The binder covers a surface of a bacterial SnoaL-like domain-containing protein where a helical stretch rich in aromatic residues, a loop bearing a glutamate, and strands with both hydrophobic and acidic side chains come together. The binder is a nanobody (VHH).

Target sequence: MSAADNKALVTAFYEQAFNDYQPEAAAAAHLGESYTQHNPEAHDGPQAFVGYVHWLRGQFPDLRLDIKRVIAEGDLVVTHSNLHLKPGDRGMAVADFWRVADGKIVEHWDVIQEVPEKSANDNTMF

Starting binder sequence: EVQLVESGGGLVKPGGSLRLSCAASGFTFSYYKMAWFRQAPGKEREFVSAIGYMDVTRYADSVKGRFTISRDNAKNSLYLQMNSLRAEDTAVYYCAATQALFVLQRIDYWGQGTLVTVSS

Computed backbone of the complex, before any changes:
């Protein structure tokens, strides 16, 4: 699959799971059985992904993912996003790394940072 | 009002075991990451262990293999099983709770602490 196809796949998956609140459907359509998770706060597998989305949304029913940019090279896709847990919050800066194989997302890493109240500059983190 | 109340501390000989408990109230327990910290006399409070979503656990290197964290969401309770205790484990142990995505970034609530003394 092309890098453009991989970008579209990951973008569609992430939007469906988080913004359409359909993590089961997104996982069934787009995650491989082996979905390997590198976030130390989460377990491997599509069921763990689904459970994590429900757990987060149970705390923050109005959460929204704002994908700022997407890049891809080879089988890797990177999303740079602001995850808003509540309307109007500063958000969480998220860099997600997704590996795509055979039209399925099979591996994930992330780096997450709370957007601080103060910055040394006048720019956002996005 | 949020309350975290620790219990189960006491005096124990080196090599012994203790089980600490923390009873939580005033918040939706299952939404919080829970942790144990400890503070020895004259030292800064240090991380011991945390348990998060789907019981994903983390341990300080000094306690790995000897301590086991667990939680019971139905009872709003956090536990620490401490085995093979050493003199250096002597400290006041604190229950902690956070909604932060990373437990070491911010603690939202602290308990009052329970004393563990490991001594001959």
């Amino acid at each position: 699959m092309s890098a453009a196809d991989n970008k579209a796949l990951v973008t569609a998956f992430y939007e469906q799971a988080f913004n359409d609140y359909q993590p089961e459907a997104a996982a069934a359509a787009h995650l491989g059985e082996s979905y390997t998770q590198h976030n130390p706060e989460a377990h491997d597998g599509p069921q763990a992904f689904v459970g994590y989305v429900h757990w987060l949304r149970g705390q923050f029913p109005d959460l929204r993912l704002d994908i700022k940019r997407v890049i891809a090279e080879g089988d890797l896709v990177v999303t740079h996003s602001n995850l808003h847990l509540k309307p109007g919050d500063r958000g969480m800066a998220v860099a997600d790394f997704w590996r795509v194989a055979d039209g399925k997302i099979v591996e994930h890493w992330d780096v997450i940072q709370e957007v601080p109240e103060k910055s040394a500059n006048d720019n956002t983190m996005f | 009002e949020v309350q975290l109340v620790e219990s189960g501390g006491g005096l124990v000989k080196p090599g012994g075991s203790l089980r600490l408990s923390c009873a939580a109230s005033g918040f939706t327990f299952s939404y919080y990451k829970m942790a144990w910290f400890r503070q020895a006399p004259g030292k800064e409070r240090e991380f011991v262990s945390a348990i998060g979503y789907m019981d994903v656990t983390r341990y300080a290197d000094s306690v790995k293999g000897r301590f086991t964290i667990s939680r019971d969401n139905a009872k709003n309770s956090l536990y620490l099983q401490m085995n093979s205790l050493r003199a250096e484990d002597t400290a006041v142990y604190y229950c902690a709770a956070t909604q932060a995505l990373f437990v070491l970034q911010r603690i939202d609530y602290w308990g009052q602490g329970t004393l563990v003394t490991v001594s001959s």

All structures and outcomes here are computed, with binding judged from predicted interfaces and never measured. Numbering is sequential along each chain and follows no antibody scheme. Each step compares a mutation with the running best, initially the starting design, which has no reliable predicted placement on the target.

## Step 1: L101F

The L101F change in CDR3 seems to do nothing to predicted binding. Neither the leucine nor the larger phenylalanine yields a dependable complex, so there are no contacts to compare. The starting design remains the running best.

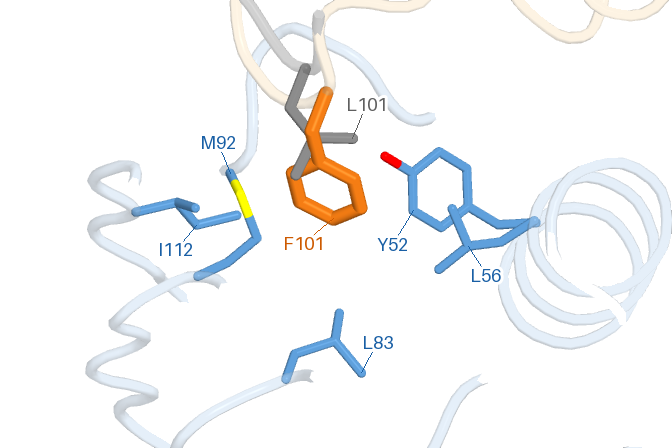
L101F is shown with the old side chain in gray, the new one in orange, and target Y52, L56, L83, M92 and I112 in blue. These views use one predicted model apiece and draw its polar contacts as dashes; the text counts only contacts that most of the models share.

## Step 2: Y31N

Y31N in CDR1 is a probable impairment to modelled binding. A small amide replaces an aromatic ring, but the binder's placement is uncertain both before and after, so contacts cannot explain the decline. Tyrosine stays.

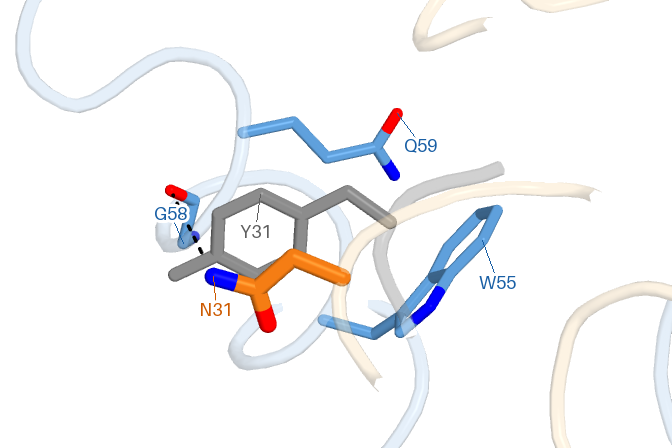
Y31N is shown with target W55, G58 and Q59.

## Step 3: Y53F

With Y53F included in CDR2, the binder is predicted to outbind the running best. A well-defined complex now appears, in which binder F53 rests against G51, Y52 and W55 of the target helix. The mutation removes only a hydroxyl, which suggests that this largely nonpolar patch suits a ring without a polar tip. Y53F is carried forward.

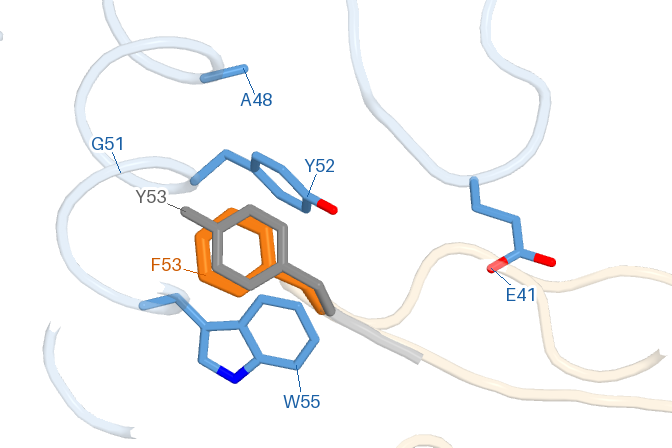
Y53F is shown with target E41, A48, G51, Y52 and W55.

## Step 4: V56H

The V56H change in CDR2 seems to hurt predicted binding severely. Valine lies against target loop residues E41, A42 and H43, whereas the histidine variant cannot be placed reliably. The larger, more polar ring may not fit so close to the loop, and valine is kept.

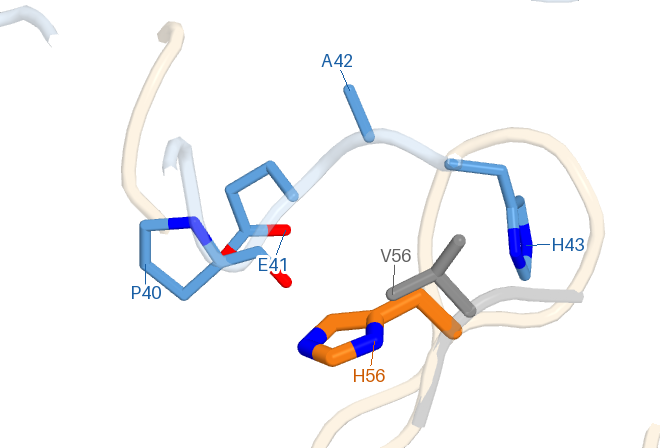
V56H is shown with target P40, E41, A42 and H43.

## Step 5: Y31R

Y31R is a probable large impairment in the predictions. The binder's tyrosine contacts target W55, G58 and Q59, and with arginine the complex becomes uncertain. A long, positively charged side chain may be poorly suited to this end of the helix. The mutation is dropped.

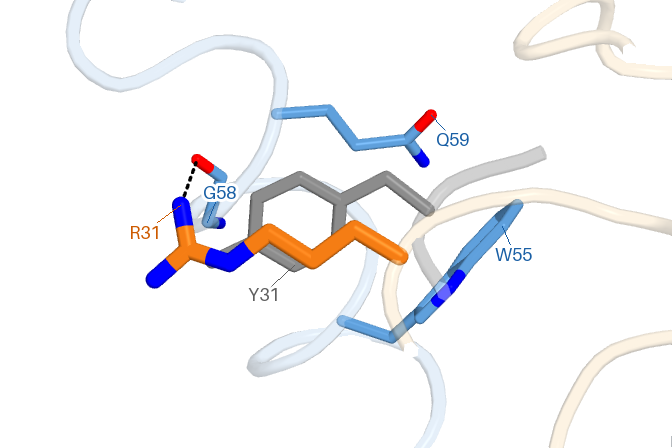
Y31R is shown with target W55, G58 and Q59.

## Step 6: R58W

As long as R58W is present in CDR2, the binder is expected to underperform the running best. Arginine lies against target E41 and forms a salt bridge with it, while tryptophan leaves no trustworthy arrangement. The rigid indole may be too bulky beside the loop. The running best is unchanged.

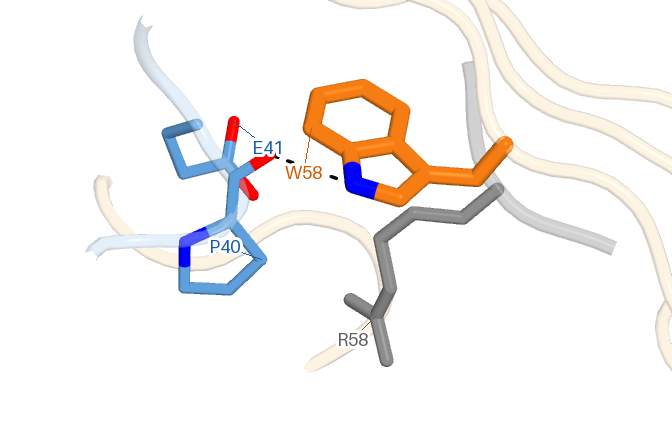
R58W is shown with target P40 and E41.

## Step 7: R106N

The R106N change in CDR3 appears to do great harm to modelled binding. Arginine makes a salt bridge with target strand residue E114, and the asparagine variant loses its defined placement. A short, neutral amide probably lacks both the reach and the charge for this pairing, so arginine stays.

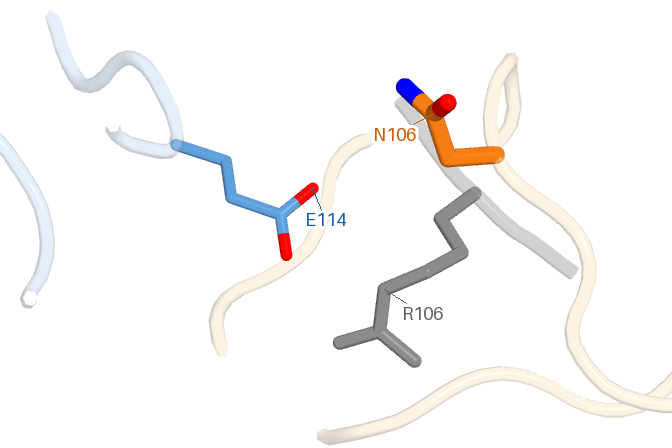
R106N is shown with target E114.

## Step 8: R58L

R58L is a probable improvement in computed binding. Leucine gives up the salt bridge to target E41 but still touches that residue and adds target P40. Elsewhere, packing is lost between binder K33 and target E41, and between binder M54 and target H43. A gain despite these losses suggests that a medium-sized aliphatic group suits the proline surface better than arginine or tryptophan does. R58L joins Y53F in the running best.

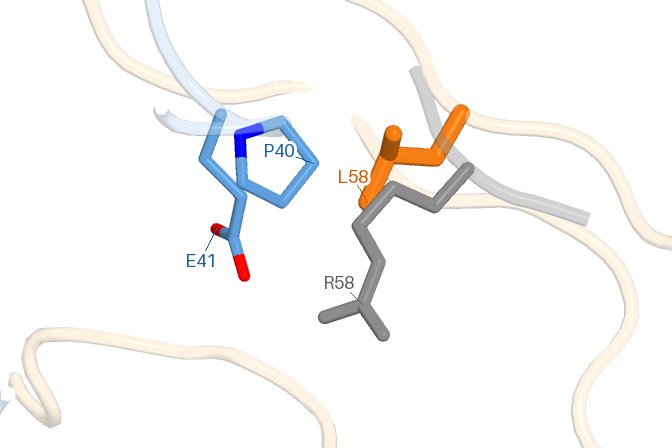
R58L is shown with target P40 and E41.

## Step 9: Q99L

With Q99L in CDR3, the binder is predicted to fall far below the running best. Glutamine forms a hydrogen bond with target Q59, and the leucine variant has no dependable placement. Leucine's side chain cannot make that bond, which may account for the loss. Glutamine is retained.

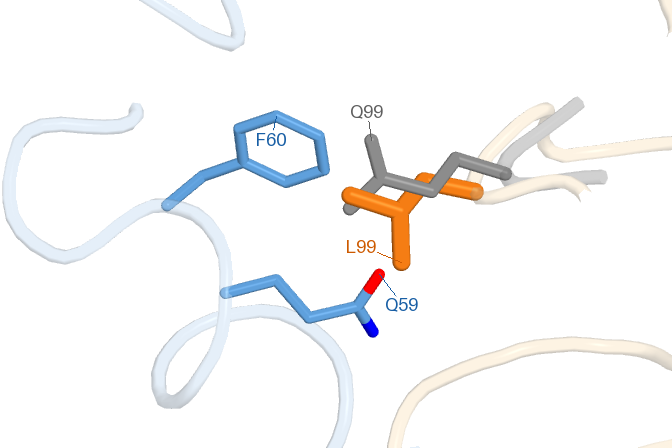
Q99L is shown with target Q59 and F60.

## Step 10: V56Q

The V56Q change seems to weaken predicted binding sharply. Valine's contacts with target E41, A42 and H43 again give way to an uncertain complex. Glutamine and histidine are both longer and more polar than valine, so the position appears to need a compact, nonpolar residue. Valine stays.

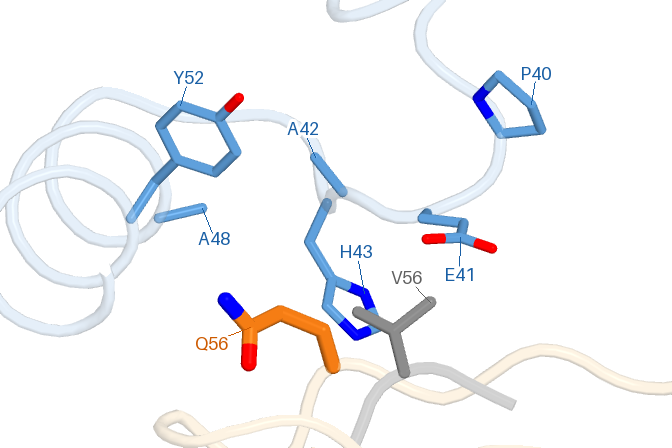
V56Q is shown with target P40, E41, A42, H43, A48 and Y52.

## Step 11: F102V

F102V in CDR3 is a probable large improvement in modelled binding. Phenylalanine spreads across target N39, P40, E41 and I112, whereas valine touches only I112. Binder M54 regains its contact with target H43 and binder R106 now lies against target E114, although binder Y31 loses a hydrogen bond to the backbone of target G58. One reading is that the ring crowds the target loop and the smaller residue lets the rest of the interface settle. F102V is carried forward.

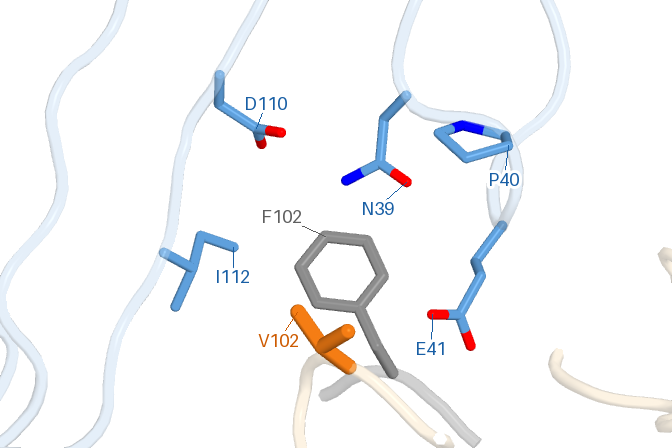
F102V is shown with target N39, P40, E41, D110 and I112.

## Step 12: R106Y

As long as R106Y is included, the binder is expected to trail the running best. Tyrosine preserves the packing against target E114 but loses the salt bridge. Together with the asparagine result, this suggests that positive charge matters here and that contact alone only partly replaces it. Arginine is kept.

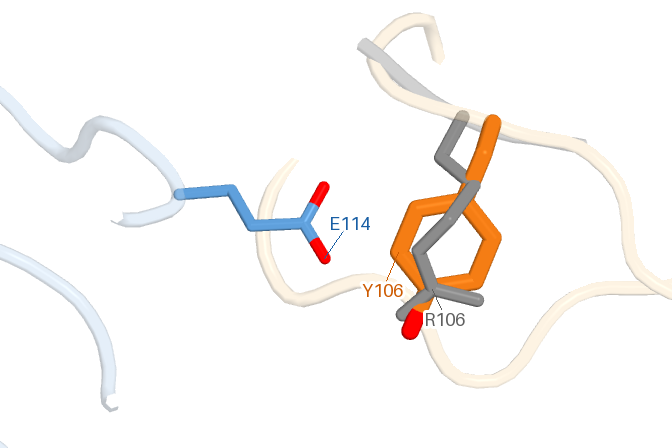
R106Y is shown with target E114.

## Step 13: Y31D

The Y31D change seems to leave predicted binding much as it is. Tyrosine touches target G58 and Q59 and has a backbone hydrogen bond to Q59. Aspartate keeps only the packing against Q59, while binder L101 gains a contact with target L85. The ring thus appears dispensable in this background, but the mutation is not adopted.

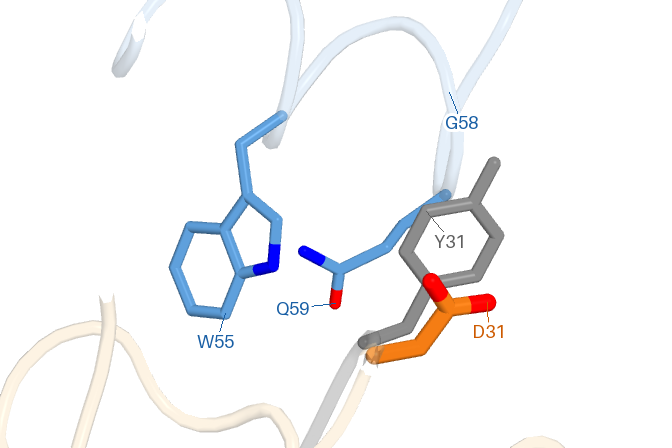
Y31D is shown with target W55, G58 and Q59.

## Step 14: Y31F

Y31F is a probable wash in the predictions. Phenylalanine reproduces tyrosine's contacts with target G58 and Q59, including the backbone hydrogen bond, so the hydroxyl seems to contribute little. The running best keeps tyrosine.

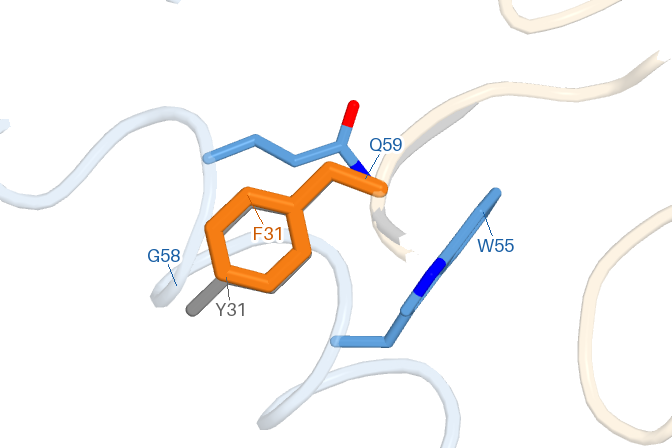
Y31F is shown with target W55, G58 and Q59.

## Step 15: S30E

With S30E in CDR1, the binder is predicted to track the running best closely. Serine and glutamate make the same backbone hydrogen bond to target W55, and the added charge finds no partner on the target. Serine stays.

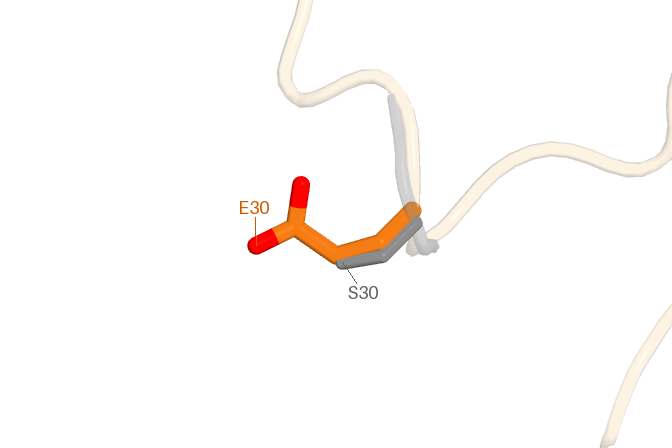
S30E is shown with no target residue close enough to be drawn.

## Step 16: S30T

The S30T change seems to make no real difference to computed binding. Threonine keeps the backbone hydrogen bond to target W55, while the one between binder Y31 and target Q59 disappears at no evident cost. Position 30 probably contributes through its main chain, and serine is retained.

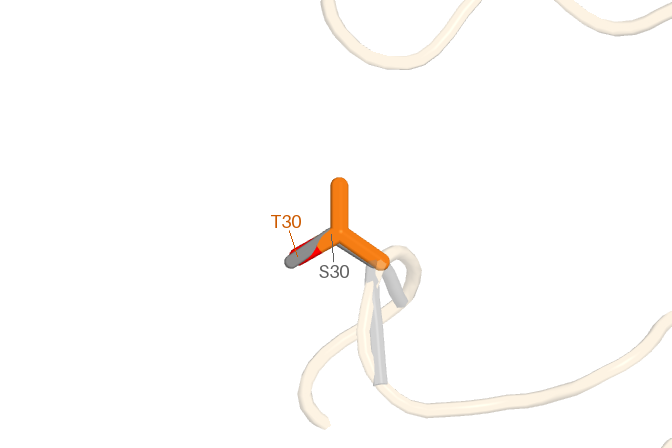
S30T is shown without target residues, as none lies near enough to draw.

## The best design and what the target favors

The best design overall comes from step 11 and carries Y53F, R58L and F102V. Its predicted binding is far better than that of the starting design, and its interface is modelled with confidence.

Final binder sequence: EVQLVESGGGLVKPGGSLRLSCAASGFTFSYYKMAWFRQAPGKEREFVSAIGFMDVTLYADSVKGRFTISRDNAKNSLYLQMNSLRAEDTAVYYCAATQALVVLQRIDYWGQGTLVTVSS

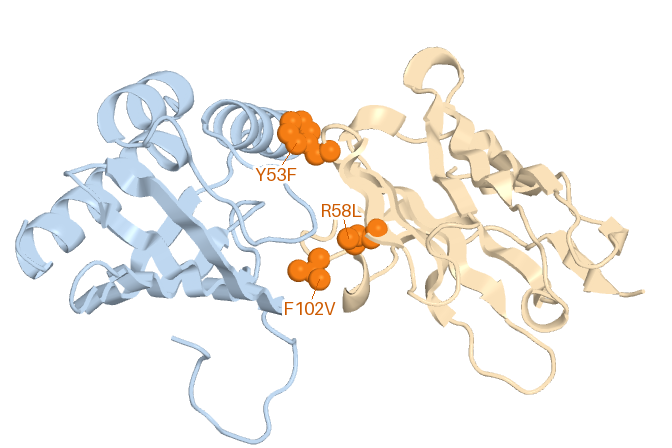
The whole final complex is shown with the target in pale blue, the binder in pale orange, and the side chains that differ from the start as orange spheres.

The predictions favor a nonpolar CDR2 face with side chains of the proper size: binder F53 against target G51, Y52 and W55, compact V56 against target E41, A42 and H43, and aliphatic L58 against target P40 and E41. In CDR3 they favor a small hydrophobic residue at 102 beside target I112, a hydrogen-bonding side chain at 99 for target Q59, and a long, positively charged one at 106 for target E114.

The final model also has a salt bridge from binder K33 to target E41, and hydrogen bonds involving backbone atoms from binder M54, V103 and Q105 to target H43, E41 and I112, respectively, although no mutation tests these. Binder L101 rests on target M92 and I112.

Binder position 30 tolerates glutamate and threonine. Position 31 accepts phenylalanine or aspartate, while asparagine and especially arginine fare worse in earlier backgrounds. The predictions also disfavor a ring hydroxyl at binder position 53, larger polar residues at 56, bulky aromatics at 58 and 102, and any of the tested replacements that remove the hydrogen bond at 99 or the charge at 106.